The target is the bacterial transcription termination/antitermination protein NusG.

Target sequence: MELISLNGHAWYAVYTQVNFEKRVAASLQAQGFEVFLPLMKGWDRRRGVLLWKPAFPRYLFVHCRLTPAEWRAVQKTRGVVEFVGMERPCPIPDEEIRSVWLTLNGTQGEVEGHPLLKVGDRVEVVAGPLKGVVGYLLEIGKQHRLVVGVELLGRAVSATVDAKMVRPCPF

Starting minibinder, 63 residues: QTPEEREMLRRSMQFAKGVKDYFPDISDEDLREIVDARAENLGYSPELMAVMRAQLEEFIAEQ

This is the structural model for those sequences.
Amino acid sequence: MELISLNGHAWYAVYTQVNFEKRVAASLQAQGFEVFLPLMKGWDRRRGVLLWKPAFPRYLFVHCRLTPAEWRAVQKTRGVVEFVGMERPCPIPDEEIRSVWLTLNGTQGEVEGHPLLKVGDRVEVVAGPLKGVVGYLLEIGKQHRLVVGVELLGRAVSATVDAKMVRPCPF
Amino acid sequence: QTPEEREMLRRSMQFAKGVKDYFPDISDEDLREIVDARAENLGYSPELMAVMRAQLEEFIAEQ
Repeated sequence: MELISLNGHAWYAVYTQVNFEKRVAASLQAQGFEVFLPLMKGWDRRRGVLLWKPAFPRYLFVHCRLTPAEWRAVQKTRGVVEFVGMERPCPIPDEEIRSVWLTLNGTQGEVEGHPLLKVGDRVEVVAGPLKGVVGYLLEIGKQHRLVVGVELLGRAVSATVDAKMVRPCPF
Repeated sequence: QTPEEREMLRRSMQFAKGVKDYFPDISDEDLREIVDARAENLGYSPELMAVMRAQLEEFIAEQ
């Protein structure tokens, strides 16, 4: 894979439907897009085989200018949900893409996934009894403590949730 | 509409606003195609698609 930042080109994350990462990557590549789908090694104990799986489940990266034509083409690709960003696609710094690429290449895919969460990050609870709750991290550890409030009222509550049950929600 | 469907419609309009914000001069047809494509890939029911499209037309008319 070649990581090149040219005039107006940037890396963008594309969010996909579950298990569509490889198909979306192949389709976008066939359409002529420069695509990076980070893969890591995973051992399947049931089958006794080494599998390549997305290092960032449900995400892949596309290098483009993001013109209306490019946006439409990506959005129409089966399995694509949307470009990642709050209200608009958010370009990813080239050095982050390069570092991911170098890490996977240098370890031959022998890596582990990790969330990038820090105190103050806005998160969404995606499983368990608090599924759907959006809040801010107060403490990070095996369990997270997050603050959920009504900003207009200036009031909040806090709760402890399992770290596995939250994801970043930068809105 | 269910609470889930209301949230799906809210996210569709948020998405439409994001596209328009990124490309203020985008054609209405490109905007419709982009928004429809997202909803189709997400498996919106025909009924939800119709509601979404009506809301999108209101959004477009306000631009």

Every structure and binding outcome here is a computed prediction, not a measurement.

## Trial 1: N41V

N41V, in the binder's second helix, is predicted to be very harmful compared with the starting design, which serves as the template (the best design so far). Asn41 hydrogen-bonds to the target backbone at Gln75, Thr77 and Val80. Valine's side chain cannot make those bonds, which may be why the variant has no reliable placement on NusG.

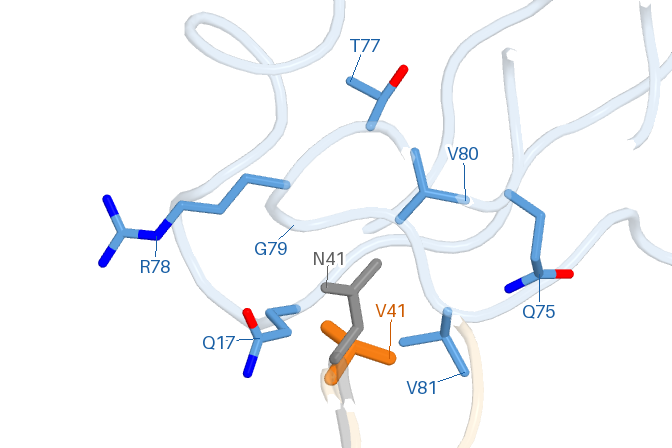
N41V near target Gln17, Gln75, Thr77 and Val80, with the old side chain gray, the new one orange and target residues blue. These views use one predicted model apiece and draw its polar contacts as dashes; the description keeps to bonds found in a majority of the models.

## Trial 2: I34N

I34N, in the same helix, is computed to be strongly unfavorable. Ile34 nestles against the target's Trp71, Arg72 and Gln75, whereas with asparagine the binder's position becomes uncertain. A polar amide is probably a poor substitute for a hydrophobic side chain beside the tryptophan ring.

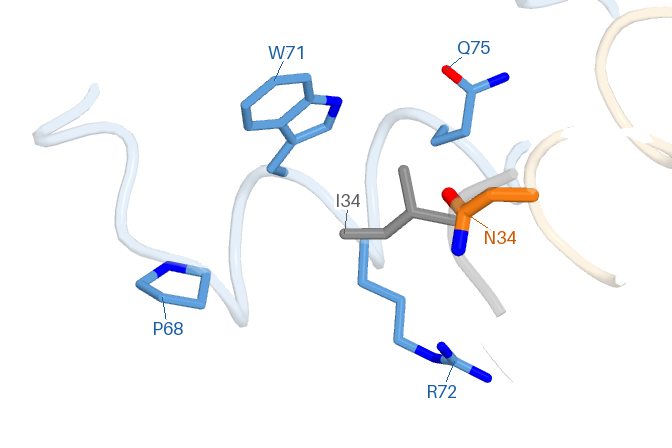
I34N with target Pro68, Trp71, Arg72 and Gln75.

## Trial 3: E33R

The charge reversal E33R, in helix 2, is predicted to be highly harmful. Glu33 forms salt bridges with the target's Arg72 and Lys76. No trustworthy complex emerges with arginine, plausibly because attraction to these positive residues turns into repulsion.

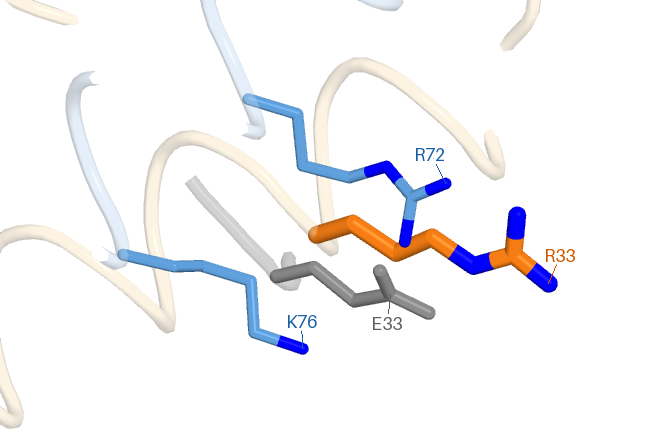
E33R beside target Arg72 and Lys76.

## Trial 4: A37V

A37V adds two methyl groups to helix 2 and is computed to be very unfavorable. Ala37 lies against the target's Gln75 and Lys76, while the valine variant cannot be placed with confidence. A branched side chain may not fit where the two proteins come so close.

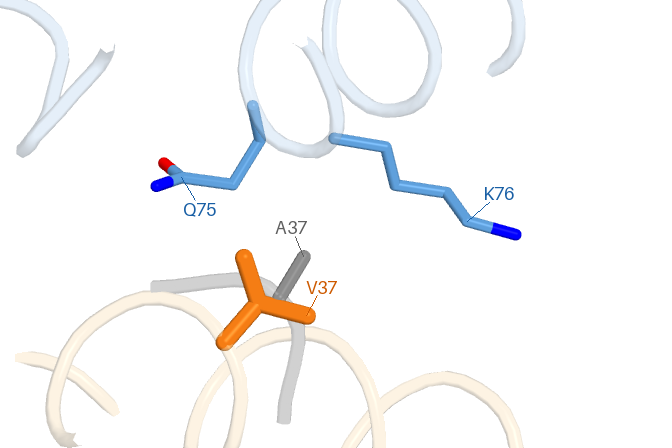
A37V next to target Gln75 and Lys76.

## Trial 5: Y22F

In helix 1, Y22F is predicted to be harmless, though it brings no gain and is not kept. Removing the hydroxyl costs a hydrogen bond to the target's Tyr12, but the ring still touches target Leu66, Trp71, Arg88 and Pro89. That bond appears to contribute little.

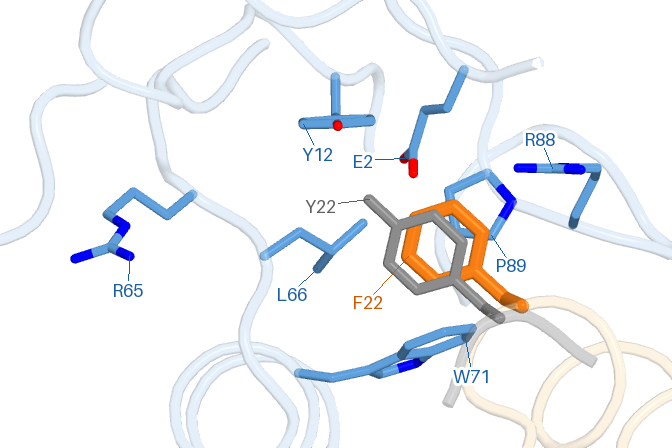
Y22F among target Tyr12, Leu66, Trp71, Arg88 and Pro89.

## Trial 6: F15L

F15L, also in helix 1, is computed to be strongly favorable and becomes the new template. Phe15 only grazes the target's Trp71, Gln75 and Glu82, whereas leucine settles against target Met86.

Other binder contacts shift too: Gln14 gains packing and a hydrogen bond with target Glu87, Arg38 reaches Met86, and Tyr22 loses touch with target Arg88. The smaller, still hydrophobic leucine may let the helix seat itself better than the rigid ring does.

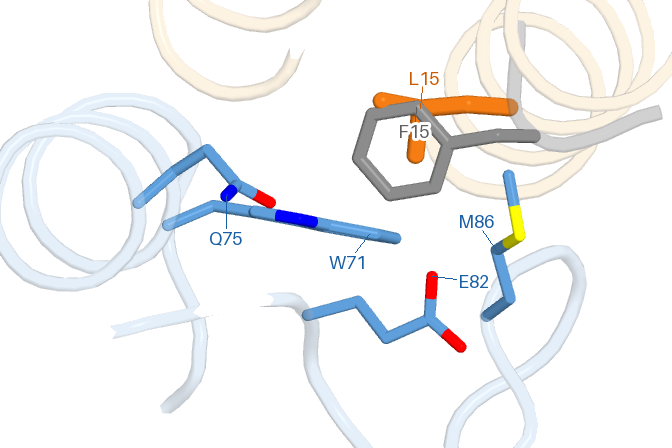
F15L with target Trp71, Gln75, Glu82 and Met86.

## Trial 7: Q14H

Q14H, in helix 1 of the new template, is computed to be neutral, so glutamine stays. Histidine reproduces both the packing against target Met86 and Glu87 and the hydrogen bond to Glu87. Either polar side chain seems able to do this job.

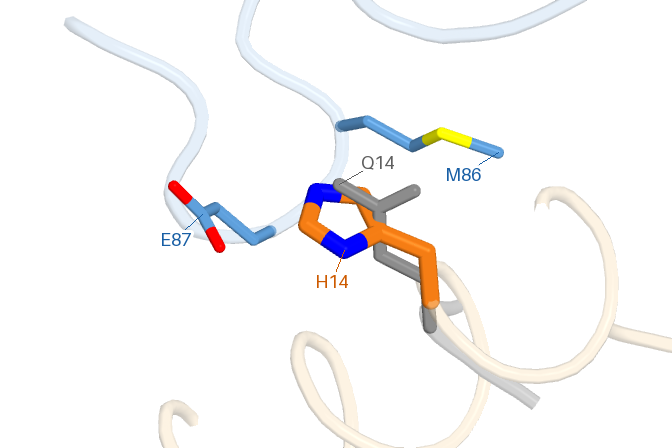
Q14H beside target Met86 and Glu87.

## Trial 8: L15A

Trimming the new leucine with L15A is predicted to be very harmful. Alanine scarcely reaches the target's Met86, and binder Arg38 loses its contact there too, although binder Ile34 gains one with target Gln75. Smaller is not simply better at position 15: leucine appears to fill a space that alanine leaves empty and phenylalanine fits poorly.

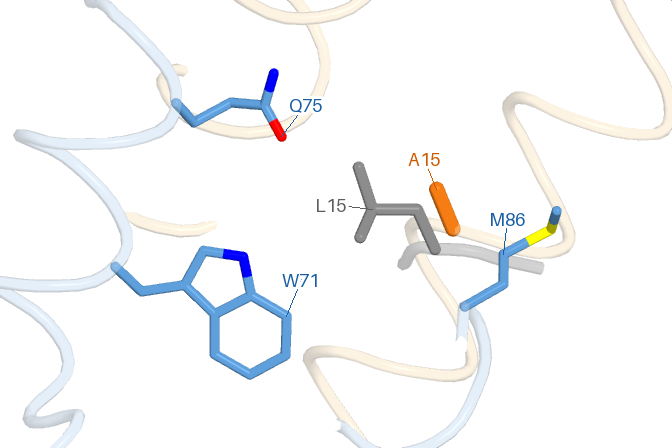
L15A near target Trp71, Gln75 and Met86.

## Trial 9: D30R

D30R, in helix 2, is computed to be highly unfavorable. Asp30 makes a salt bridge with the target's Arg72, and the variant yields no dependable binding arrangement. As at binder position 33, the likely cause is a positive charge where the target favors a negative one.

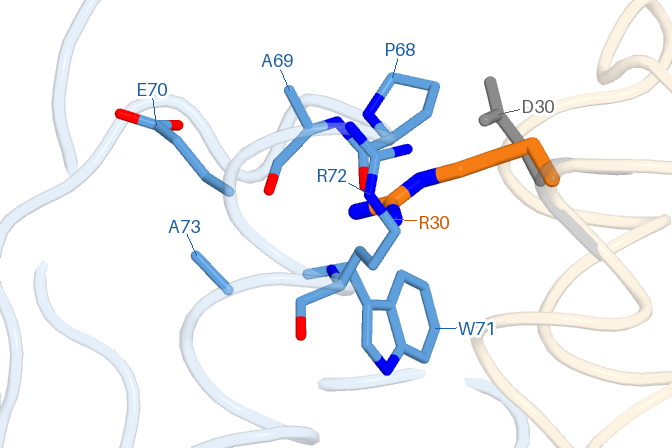
D30R, laid onto the template's pose, near target Pro68, Trp71 and Arg72.

## Trial 10: L42F

Farther along helix 2, L42F is predicted to be strongly harmful. Leucine and phenylalanine both rest against the target's Val81, so the contacts do not explain the difference. The larger, flatter ring may be the wrong shape for the site.

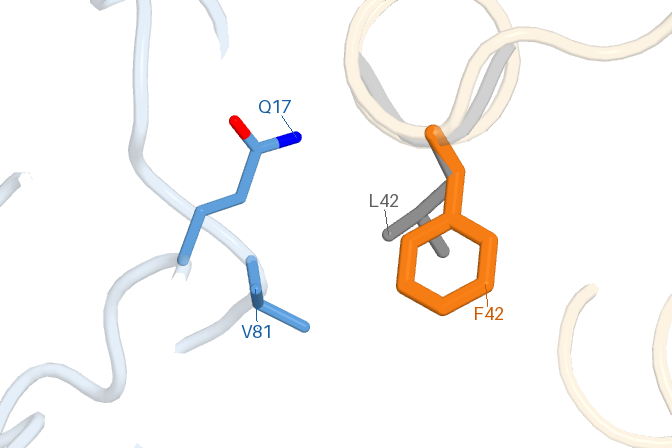
L42F with target Gln17 and Val81.

## Trial 11: N41E

N41E is computed to be very unfavorable. Glutamate keeps the bond from the binder backbone to target Gln17, and adds packing and hydrogen bonds with Gln17 and target Gly79. However, it gives up asparagine's bonds to the target backbone at Gln75, Thr77 and Val80.

An amide can donate hydrogen bonds to backbone carbonyls, which neither a charged carboxylate nor valine's side chain can do. That could account for both results at this position.

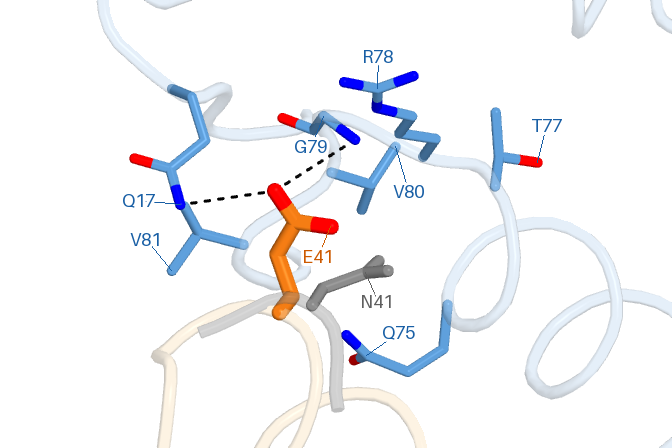
N41E among target Gln17, Gln75, Thr77, Gly79 and Val80.

## Trial 12: D21L

D21L, in helix 1, is predicted to be harmful. Asp21 only brushes the target's Arg88, while leucine packs against it. Binder Leu15 also gains contact with target Trp71, and binder Tyr22 bonds to the backbone of target Pro89. These gains do not explain the outcome, though losing a negative charge near Arg88 might.

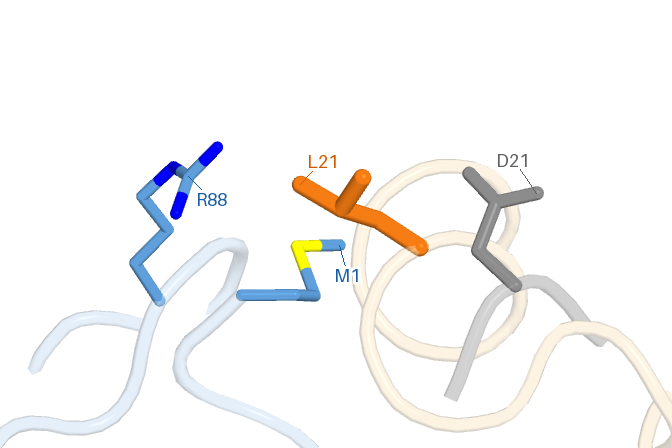
D21L near target Met1 and Arg88.

## Trial 13: F23H

F23H, in the loop between helices 1 and 2, is predicted to be helpful and joins F15L in the template. Histidine preserves phenylalanine's packing against target Thr67, Pro68 and Trp71, and adds a hydrogen bond to the backbone of target Leu66.

Elsewhere, binder Leu15 picks up Trp71, and binder Tyr22 regains its bond to target Tyr12. The benefit plausibly comes from a ring that can both pack and satisfy a polar backbone group.

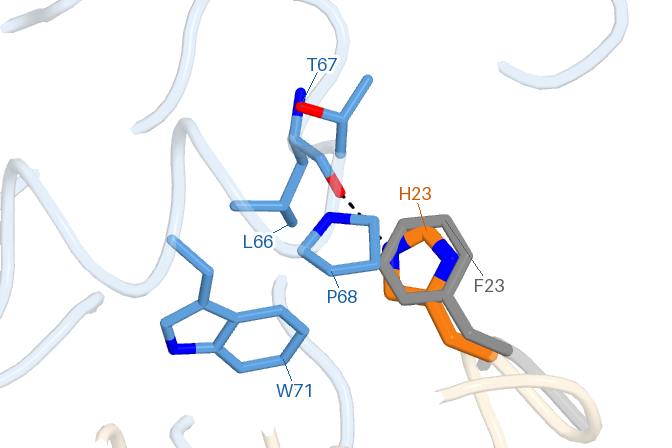
F23H with target Leu66, Thr67, Pro68 and Trp71.

## Trial 14: E33R

On the updated template, E33R is again computed to be strongly unfavorable. This time the modeled complex shows arginine still touching the target's Arg72, with two positive charges side by side in place of the salt bridge. That supports repulsion as part of the explanation. Binder Asn41 also loses its backbone bond to target Gln17.

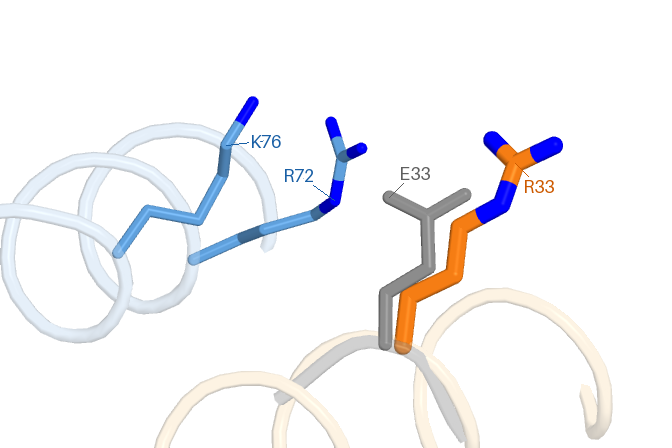
E33R alongside target Arg72 and Lys76.

## Trial 15: E33W

E33W, at the same position, is predicted to be very harmful. Tryptophan leans on the target's Arg72 as glutamate does, but forms no salt bridge. Since an uncharged replacement also fares badly, the negative charge itself probably matters.

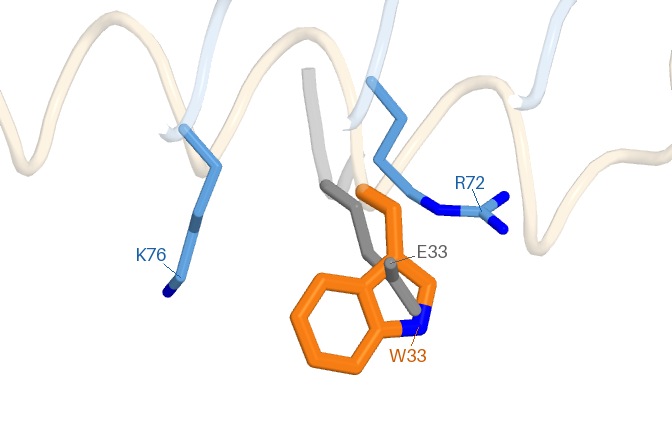
E33W beside target Arg72 and Lys76.

## Trial 16: A37L

A37L is computed to be highly unfavorable. Leucine touches the same target residues as alanine, Gln75 and Lys76, so the contacts alone give no reason. Leucine suits helices better than valine does, which makes crowding a likelier common cause than a weakened helix.

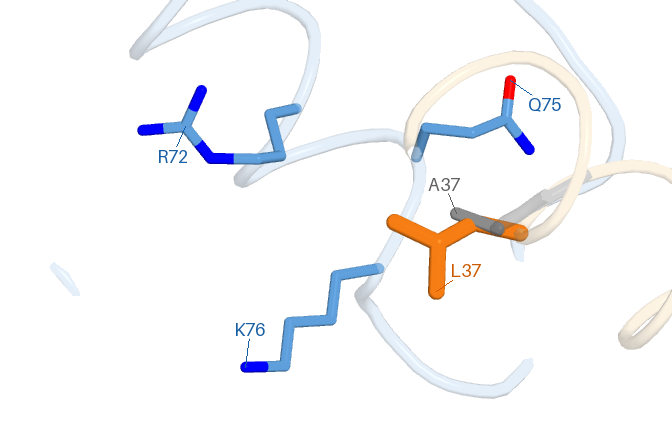
A37L near target Arg72, Gln75 and Lys76.

## Trial 17: R38K

R38K keeps a positive charge on helix 2 and is predicted to be harmful. Lysine retains the salt bridge to target Glu82 and the packing against target Gln75, but misses target Met86. Binder Leu15 loses Met86 as well, and binder Asn41 loses its backbone bond to target Gln17. Arginine's broad guanidinium group seems to supply useful shape along with charge.

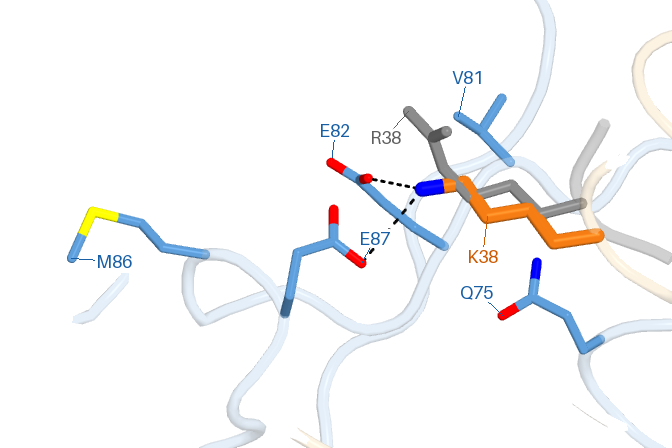
R38K with target Gln75, Glu82 and Met86.

## Trial 18: Y22A

Removing the ring with Y22A is predicted to be harmless, and the template stays as it is. The hydrogen bond to target Tyr12 and the packing against target Leu66 and Trp71 give way to glancing contacts with target Leu3 and Trp71. Binder Arg38 also slips off target Met86, so that contact alone is unlikely to explain the R38K result. Despite its contacts, Tyr22 appears dispensable.

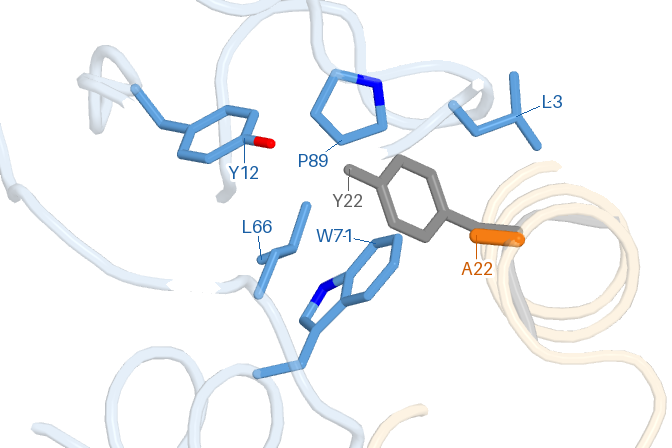
Y22A among target Leu3, Tyr12, Leu66 and Trp71.

## Trial 19: Q14N

Q14N is computed to be neutral and is not carried forward. The shorter amide keeps its hydrogen bond and packing with target Glu87 but no longer reaches target Met86. Touching Met86 from this position apparently matters little.

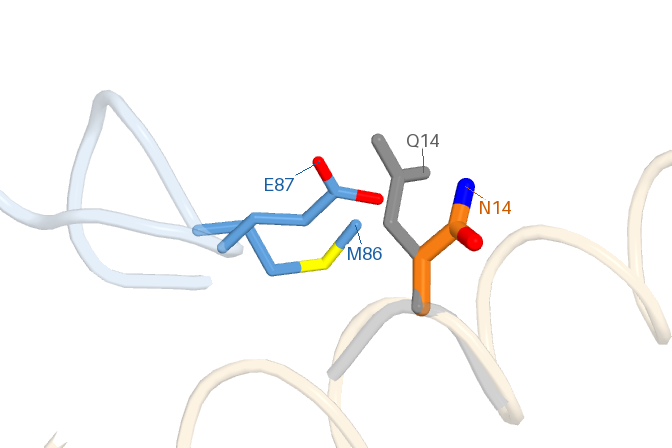
Q14N next to target Met86 and Glu87.

## The final design

The best design carries F15L and F23H. It is computed to be far more favorable than the start, and its interface is modeled with confidence.

Final sequence: QTPEEREMLRRSMQLAKGVKDYHPDISDEDLREIVDARAENLGYSPELMAVMRAQLEEFIAEQ

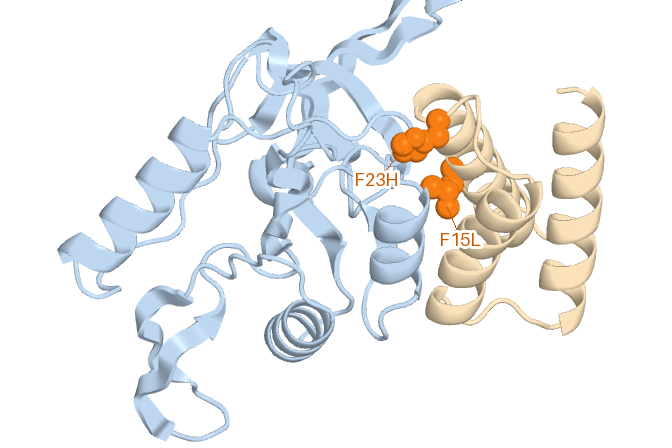
The final complex, with NusG pale blue, the binder pale orange and the side chains changed by F15L and F23H as orange spheres.

## What NusG wants from a binder

The predictions favor an interface carried largely by helix 2. Acidic side chains at binder positions 30 and 33 pair with the target's Arg72, and hydrophobic Ile34 lies against target Trp71. Position 37 does best as a small alanine, 38 as an arginine facing target Glu82, 41 as an asparagine bonding to the target backbone, and 42 as a leucine on target Val81.

Outside that helix, the models prefer a medium-sized hydrophobic residue, leucine, at binder position 15 against target Met86 and Trp71. At 23 they favor histidine, which both packs and bonds to the backbone of target Leu66. Binder position 14 accepts the other polar side chains tried, and 22 tolerates phenylalanine or even alanine.

For predicted binding, the things to avoid are positive charge at binder positions 30 or 33, a hydrophobic replacement for the acid at 21 or 33, and a polar residue at 34. The models also disfavor extra bulk at 37 or 42, alanine or phenylalanine at 15, lysine at 38, and loss of the amide at 41.